# Editing a minibinder against a TonB C-terminal domain

The surface this binder covers combines a strand, its neighbouring loops and one face of a helix, with exposed hydrophobic side chains bordered by charged ones. It belongs to a TonB C-terminal domain-containing protein from Xanthomonadaceae.

Target sequence: MPAAVSTARAAFVAGVLALCGLATPGAGRADDALEARYRMALHQAVQSQWRKPDIAGDVRCRVLVRQLPGGDVVSVEPVLECGFDASARQSLLEAVYRASPLPYAGFERVFERQLVITFTSGAP

Starting minibinder, 91 residues: DSDEKLRRIFRDFKRAVRKEYRKEIKEAKKKKLKRIIRPLRVRFRVRNKNGEELEGEFPVRVVYDPDRSEDYPYYGKDVAEFMYEVEKFLQ

Backbone model:
Amino acid sequence: MPAAVSTARAAFVAGVLALCGLATPGAGRADDALEARYRMALHQAVQSQWRKPDIAGDVRCRVLVRQLPGGDVVSVEPVLECGFDASARQSLLEAVYRASPLPYAGFERVFERQLVITFTSGAP
Amino acid sequence: DSDEKLRRIFRDFKRAVRKEYRKEIKEAKKKKLKRIIRPLRVRFRVRNKNGEELEGEFPVRVVYDPDRSEDYPYYGKDVAEFMYEVEKFLQ
Repeated sequence: MPAAVSTARAAFVAGVLALCGLATPGAGRADDALEARYRMALHQAVQSQWRKPDIAGDVRCRVLVRQLPGGDVVSVEPVLECGFDASARQSLLEAVYRASPLPYAGFERVFERQLVITFTSGAP
Repeated sequence: DSDEKLRRIFRDFKRAVRKEYRKEIKEAKKKKLKRIIRPLRVRFRVRNKNGEELEGEFPVRVVYDPDRSEDYPYYGKDVAEFMYEVEKFLQ
């Protein structure tokens, strides 16, 4: 059952699907929304700390963040798809460290110890 | 509970790192140097209830930003891996 079916699940079907629905339509949708808010909060926290330089081209940089429960950033490193030059890359890594602790309160159920955040050369 | 203990251990680790580079930051401020990345080595020990110790030693880079009057250390993935090993070590 692909995750895309979650949008079709505003209504419960009685009885038999309750056994399958203990992975439950409502809980899945709430977690998807919460995860979207979590990812947005993470991105915004870093963005607010980032003195973004001029970056040539339409490129992106993915960074792997390792954190502890509570949002303390421990390590940040670019992963394979970072098209930023060395200076821009360094400024982004600094912004992630400066944003520590990352958003945590209210996001405990969707918290990840390791996660990848994507930043682009253009407008946020 | 174990998440809170891990956070306290990491706070102690950060404090130890800050102690190790305090002199270097003072010197950088006195010389009005912009942004310094200096590798420092930090040794850190954690002791369990049985008196056993887990120890690691890590290169840490320190940046001082004179425009913000802030300093912050950069940790590598070894530190993250160590903190998760600490979690197992303590329970």

The binder's first two helices lie over target Leu68 and Val74, flanked by salt bridges to target Asp72 and Arg113. Its third strand meets the target helix around Glu94, Tyr97 and Arg98. All structures here are computed, and all effects on binding are predicted from them rather than measured. Each step starts from the incumbent, the best design so far, and residues are the binder's unless assigned to the target.

## Step 1: F10S + K14R

With F10S + K14R, the modelled interaction gets much weaker. Phe10, on helix 1, rests against target Leu68, Asp72 and Val74, whereas serine offers only a hydrogen bond to the aspartate. The Tyr75 backbone also loses its hydrogen bond to target Tyr97. Since Arg14 preserves the salt bridge to target Asp72, the missing ring is the likelier culprit.

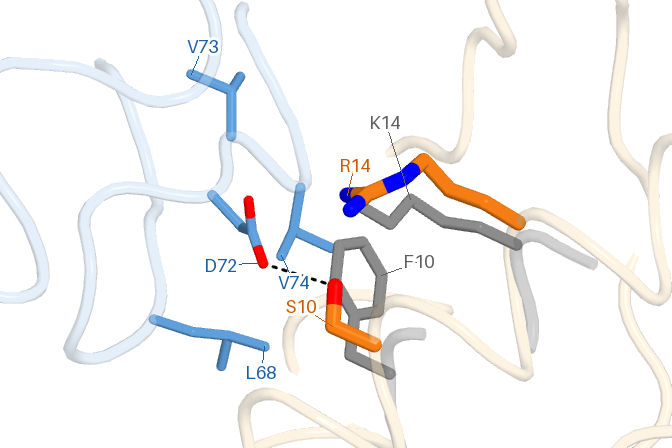
F10S + K14R, with old side chains in gray, new ones in orange, and target Leu68, Asp72, Val73 and Val74 in blue. The close-ups each come from a single predicted structure, whose polar contacts are dashed; the text counts only contacts that most of the models share.

## Step 2: F10Q + K77R

F10Q + K77R greatly weakens the modelled interaction, and the binder can no longer be placed reliably. Glutamine brings a polar amide to a largely hydrophobic site, while Arg77, on helix 2, retains a positive charge where lysine already sits near target Arg66. Either could contribute.

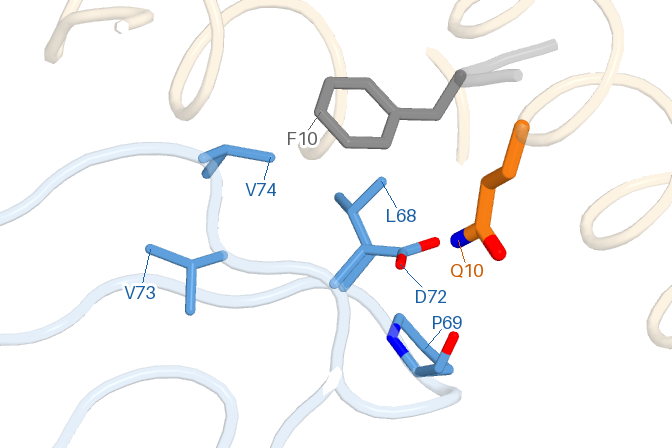
F10Q with target Leu68, Pro69, Asp72, Val73 and Val74.

## Step 3: R7K + F10I + E70L

After R7K + F10I + E70L, the predicted interaction is far weaker. The binder shifts, and Ile10 touches target Leu68 and Pro69 but misses target Val74. Lys7 stays peripheral, Leu70 meets target Glu94, and Arg68 replaces Arg35 in the salt bridge to that glutamate. A short, branched side chain probably cannot span the patch as phenylalanine does, though the rearrangement makes blame hard to assign.

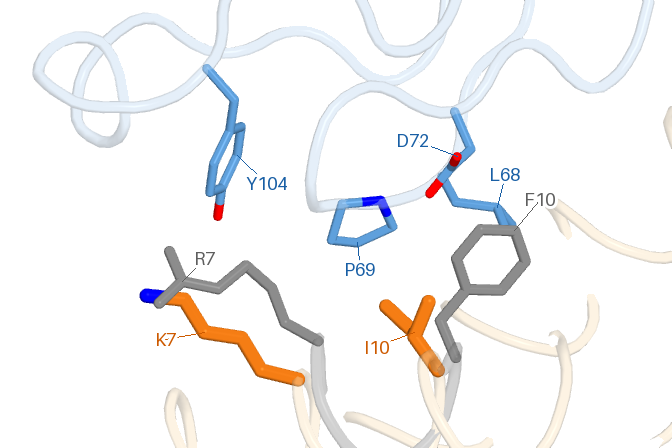
F10I and R7K near target Leu68, Pro69, Asp72 and Tyr104, with the old binder superposed on the new pose.

## Step 4: K14W + R35Y + Y72N

K14W + R35Y + Y72N leaves the modelled interaction much weaker, with no dependable binding geometry. In the incumbent, Lys14 pairs with target Asp72, loop residue Arg35 pairs with target Glu94, and Tyr72 on strand 3 hydrogen-bonds to target Glu94 and Arg98. Removing both charges and shortening the tyrosine plausibly loosens both sides of the interface at once.

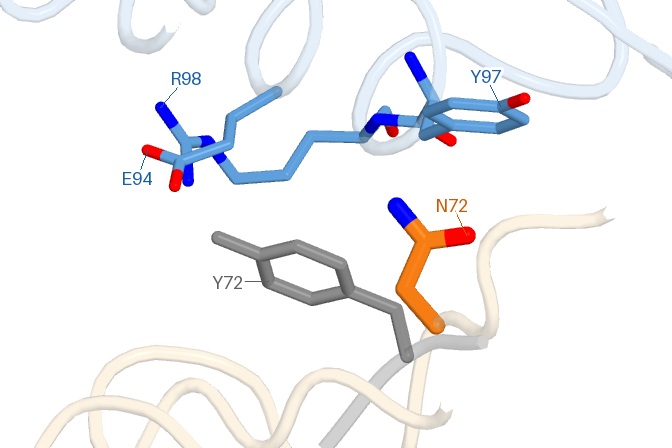
Y72N beside target Glu94, Tyr97 and Arg98.

## Step 5: D3A + F10L + E70I

The combination D3A + F10L + E70I makes the modelled interaction weaker. Leu10 keeps the phenylalanine's partners, but Ala3 only grazes target Pro69 and Ile70 finds no lasting contact. The pose moves, breaking the Lys14 salt bridge to target Asp72 and the Tyr75 backbone bond to target Tyr97. The loss is milder than in the other Phe10 variants so far, which suggests that covering the hydrophobic patch matters.

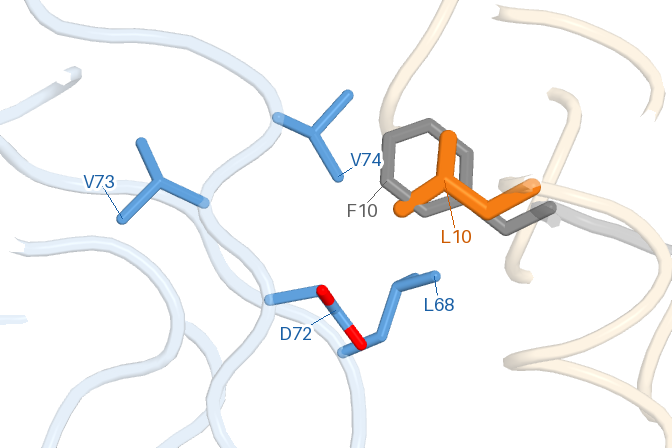
F10L among target Leu68, Asp72, Val73 and Val74.

## Step 6: A80L + M83Y

With A80L + M83Y on helix 2, the predicted interaction weakens sharply and the pose becomes uncertain. Ala80 ordinarily sits against target Arg66 and Val74, and Met83 against target Leu68. Both replacements are bulkier, so this helix face may simply lack room for them.

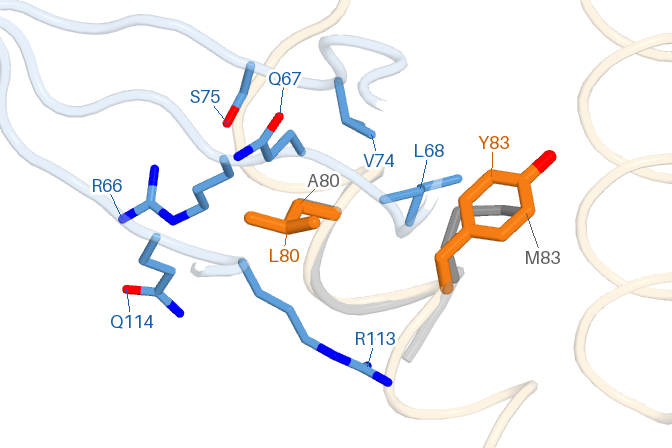
A80L + M83Y superposed on the earlier pose, with target Arg66, Leu68, Val74 and Arg113 among the residues drawn.

## Step 7: S69G + Y74E

S69G + Y74E leaves the modelled interaction essentially unchanged, and the starting design remains the incumbent. Position 69 has no consistent partner either way. Tyr74, on strand 3, contacts target Leu93 and Tyr97 and hydrogen-bonds to target Glu94; glutamate keeps only the contact with target Tyr97. The ring at position 74 therefore looks dispensable.

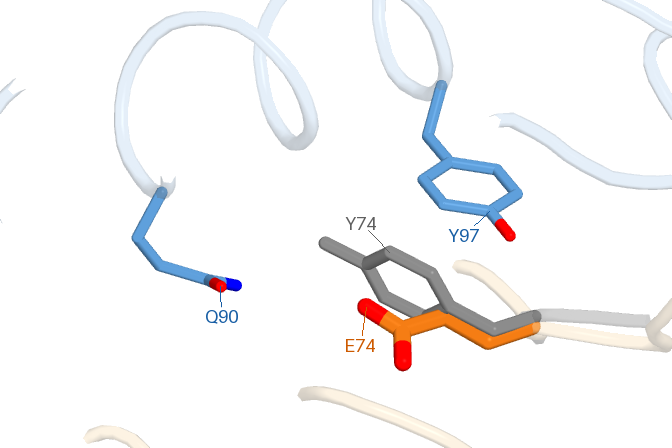
Y74E with target Gln90 and Tyr97, the old binder overlaid on the new pose.

## Step 8: E70Q + G76L

E70Q + G76L gives a far weaker modelled interaction and no trustworthy pose. Glu70 only brushes target Arg98, as Gly76 does target Ser75, so the old contacts explain little. Glycine allows close backbone approaches and unusual torsions, and the loop before helix 2 may need either.

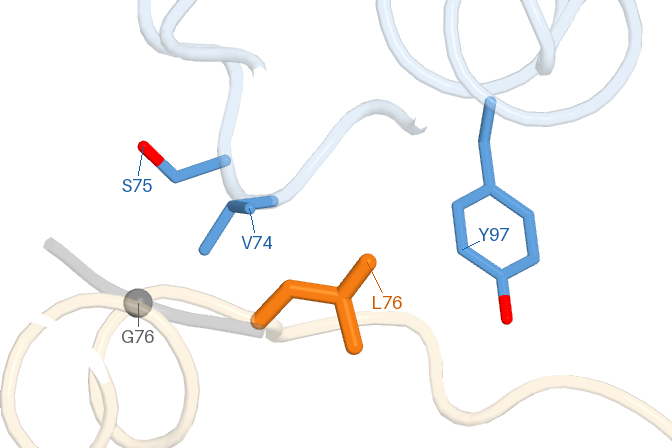
G76L alongside target Val74, Ser75 and Tyr97.

## Step 9: L6I + R35L + Y84F

With L6I + R35L + Y84F, the modelled interaction gets stronger, and this variant becomes the incumbent. Ile6 maintains the contact with target Leu68. Phe84, on helix 2, gives up the tyrosine's hydrogen bond to the backbone of target Gln67 but lies more broadly against target Arg66, Leu68, Arg113 and Gln114.

Leu35 lets go of target Glu94, and Lys34 takes over the salt bridge. Asp67 also pairs with target Arg51, and Arg68 bonds to the backbone of target Gln49, although the Tyr75 backbone bond is lost. The gain could come from the packing, the new polar contacts or both.

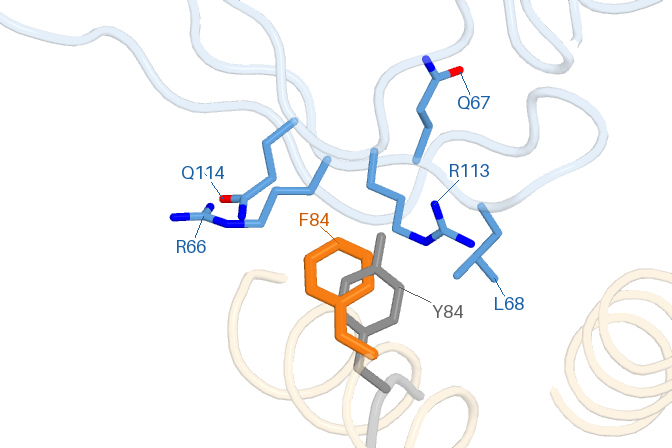
Y84F with target Arg66, Gln67, Leu68, Arg113 and Gln114.

## Step 10: F10L + F84M + E87F

F10L + F84M + E87F weakens the predicted interaction severely, leaving the binder's placement unresolved. The edits remove two rings that touch target Leu68, along with the salt bridge from Glu87 on helix 2 to target Arg113. Phenylalanine can stack on arginine, but here it apparently cannot offset these combined losses.

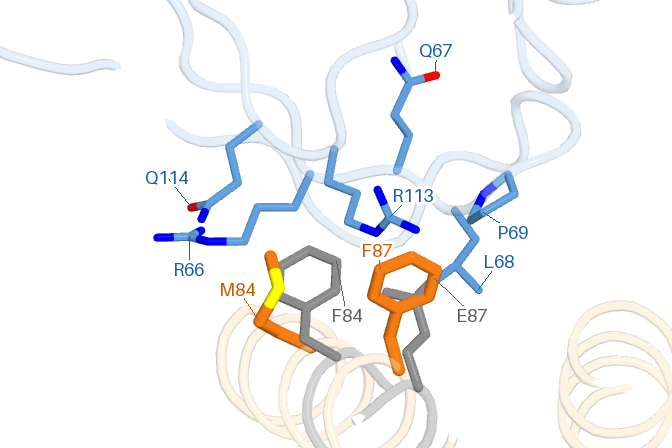
F84M and E87F mapped onto the earlier pose, near target Arg66, Leu68, Arg113 and Gln114.

## Step 11: D3S + R7F + K14L

After D3S + R7F + K14L, all on helix 1, the modelled interaction is much weaker and no reliable pose emerges. In the incumbent, Asp3 and Arg7 lean on target Pro69, Arg7 also reaches target Gly70, and Lys14 pairs with target Asp72. This target loop may prefer charged neighbours to added hydrophobic bulk.

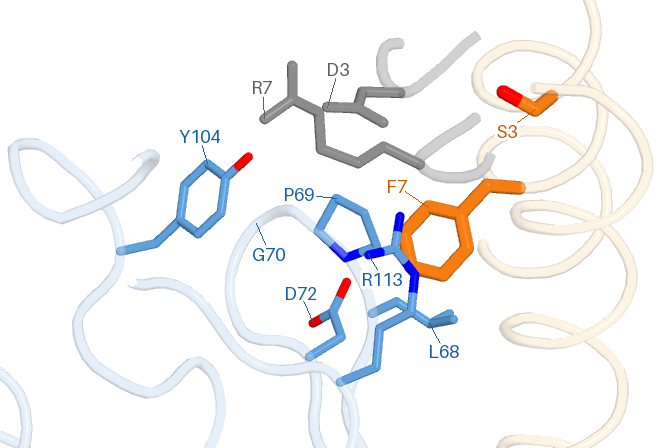
R7F and D3S placed on the earlier pose, with target Pro69, Gly70, Asp72, Tyr104 and Arg113.

## Step 12: L35R + Y74M

L35R + Y74M strengthens the modelled interaction, and both edits pass into the incumbent. The restored Arg35 reclaims target Glu94 from Lys34. Met74 stays against target Tyr97 while dropping the hydrogen bond that Tyr74 makes to target Gln90 in the previous incumbent.

The pose shifts, pairing Asp3 with target Arg113 and bonding Tyr72 to target Arg98, while Phe84 leaves target Leu68. A flexible methionine may help the strand settle, but its effect cannot be separated from the arginine's.

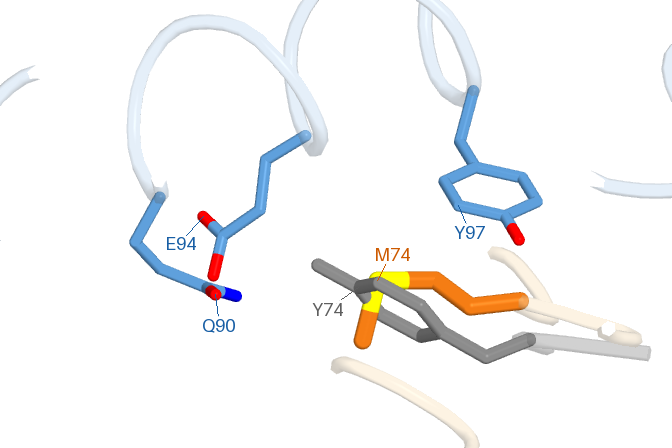
Y74M beside target Gln90, Glu94 and Tyr97.

## Step 13: Y72L + K77E

Y72L + K77E makes the modelled interaction stronger and is carried forward. Lys77 faces a like charge in target Arg66; glutamate turns that into a salt bridge, although it also lies against the target's own Glu77. Leu72 loses the hydrogen bond to target Arg98 but fits against target Glu94, Tyr97 and Arg98.

Nearby, Val63 gains contact with target Glu94, and the Gly76 backbone bonds to target Tyr97. The charge reversal is an appealing explanation, though better packing along the target helix may matter as much.

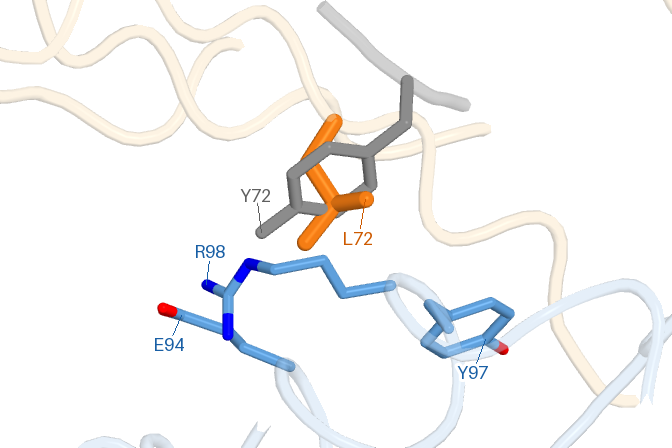
Y72L with target Glu94, Tyr97 and Arg98.

## Step 14: D67E + E81N

With D67E + E81N, the predicted interaction stays about level, so the incumbent stands. Neither acid at loop position 67 holds a steady contact in this pose, and Asn81 on helix 2 only skims target Arg66. Such peripheral positions seem to tolerate modest polar changes.

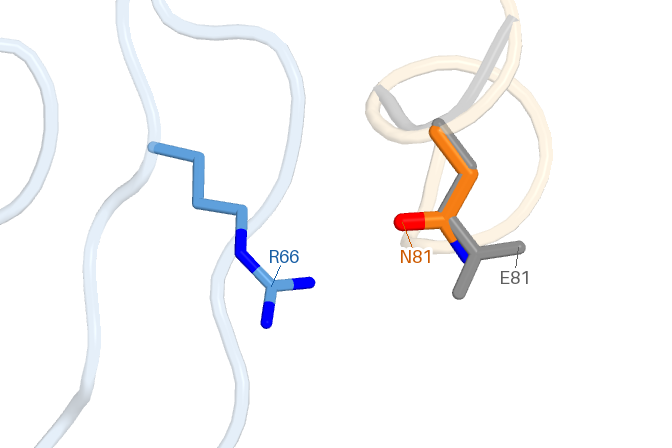
E81N and target Arg66.

## Step 15: K14N + G76K

K14N + G76K produces a much weaker modelled interaction with no well-defined pose. Asparagine removes the charge that pairs with target Asp72. In the incumbent, the Gly76 backbone hydrogen-bonds to the backbone of target Val74 and to target Tyr97, a close approach that lysine, like leucine earlier, could obstruct. Neither glycine replacement is tested alone, however.

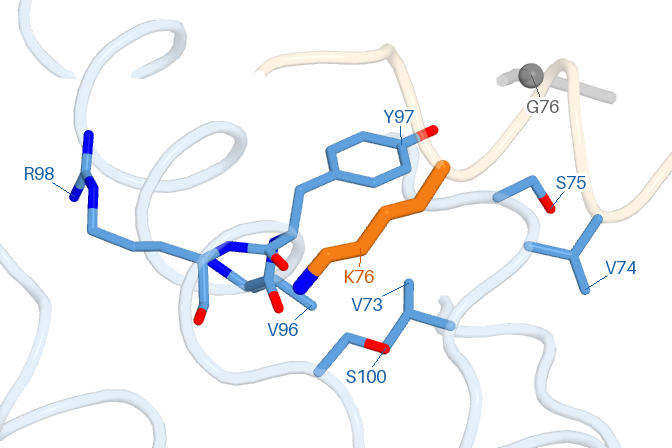
G76K overlaid on the earlier pose, with target Val74, Ser75, Tyr97 and their neighbours.

## Step 16: V63A + Y75G

On making V63A + Y75G, the modelled interaction gets far weaker. Ala63, on strand 2, scarcely reaches target Glu94, and Gly75 loses the tyrosine's packing against target Val74. Gly75 gains a backbone bond to target Tyr97, but the Gly76 backbone bonds and the Asp3 salt bridge disappear. Tyr75 may both cover the target valine and hold its own loop in register.

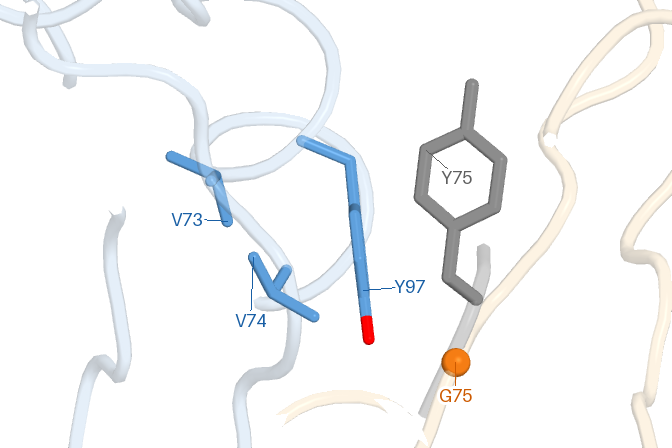
Y75G near target Val73, Val74 and Tyr97.

## Step 17: R35L + R61F

R35L + R61F weakens the modelled interaction and is not kept. Arg61 is marginal near target Gln90, and Phe61 finds no stable partner. Leu35 forfeits the salt bridge to target Glu94, and this time Lys34 does not step in, which may explain the contrast with step 9. The Val63 contact, the Asp3 salt bridge and the Gly76 bond to target Val74 also go, apparently outweighing renewed contacts from Tyr75 and Phe84.

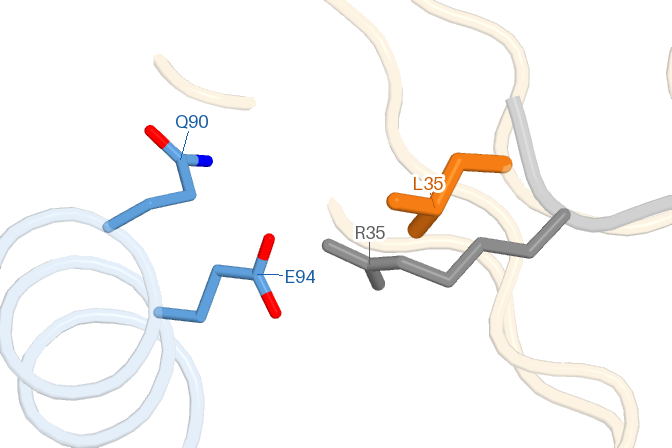
R35L with target Gln90 and Glu94.

## The resulting design: L6I + Y72L + Y74M + K77E + Y84F

The best design is the incumbent from step 13, whose modelled interaction is much stronger than the starting design's and whose interface is confidently predicted.

Final sequence: DSDEKIRRIFRDFKRAVRKEYRKEIKEAKKKKLKRIIRPLRVRFRVRNKNGEELEGEFPVRVVYDPDRSEDLPMYGEDVAEFMFEVEKFLQ

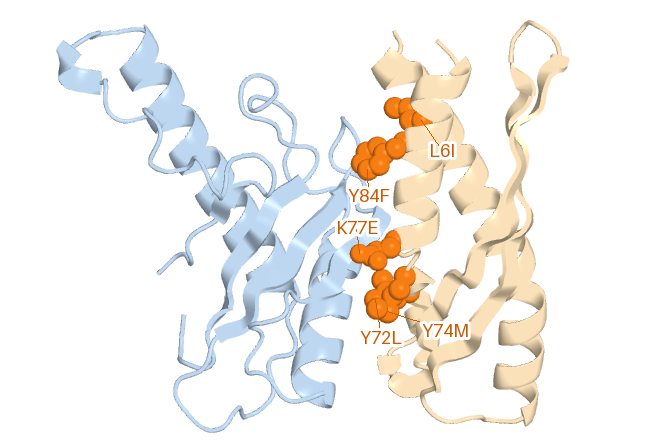
The whole final complex, with the target in pale blue, the binder in pale orange, and side chains that differ from the start as orange spheres.

## What this target wants from a binder

Every step combines edits, so preferences at single positions are inferences. The predictions favor hydrophobic cover over target Leu68 and Val74, supplied by aromatic Phe10 and Tyr75 together with Val79, a small Ala80 and Met83. They also favor glycine at position 76, where the binder's backbone bonds directly to the target's. Against target Tyr97, aliphatic Leu72 and Met74 serve well. Ile6 and Phe84 arrive in a favorable step, but neither is a main contact in the final model.

Around that core, the predictions favor complementary charges: positive Lys14 and Arg35 for target Asp72 and Glu94 respectively, Glu77 for target Arg66, Glu70 for target Arg51 and Arg98, and Asp3 and Glu87 for target Arg113. They disfavor smaller or polar replacements for Phe10, added bulk at position 76 or at 80 and 83 together, trimming Val63 and Tyr75 together, and leaving target Asp72 or Glu94 without a positive partner.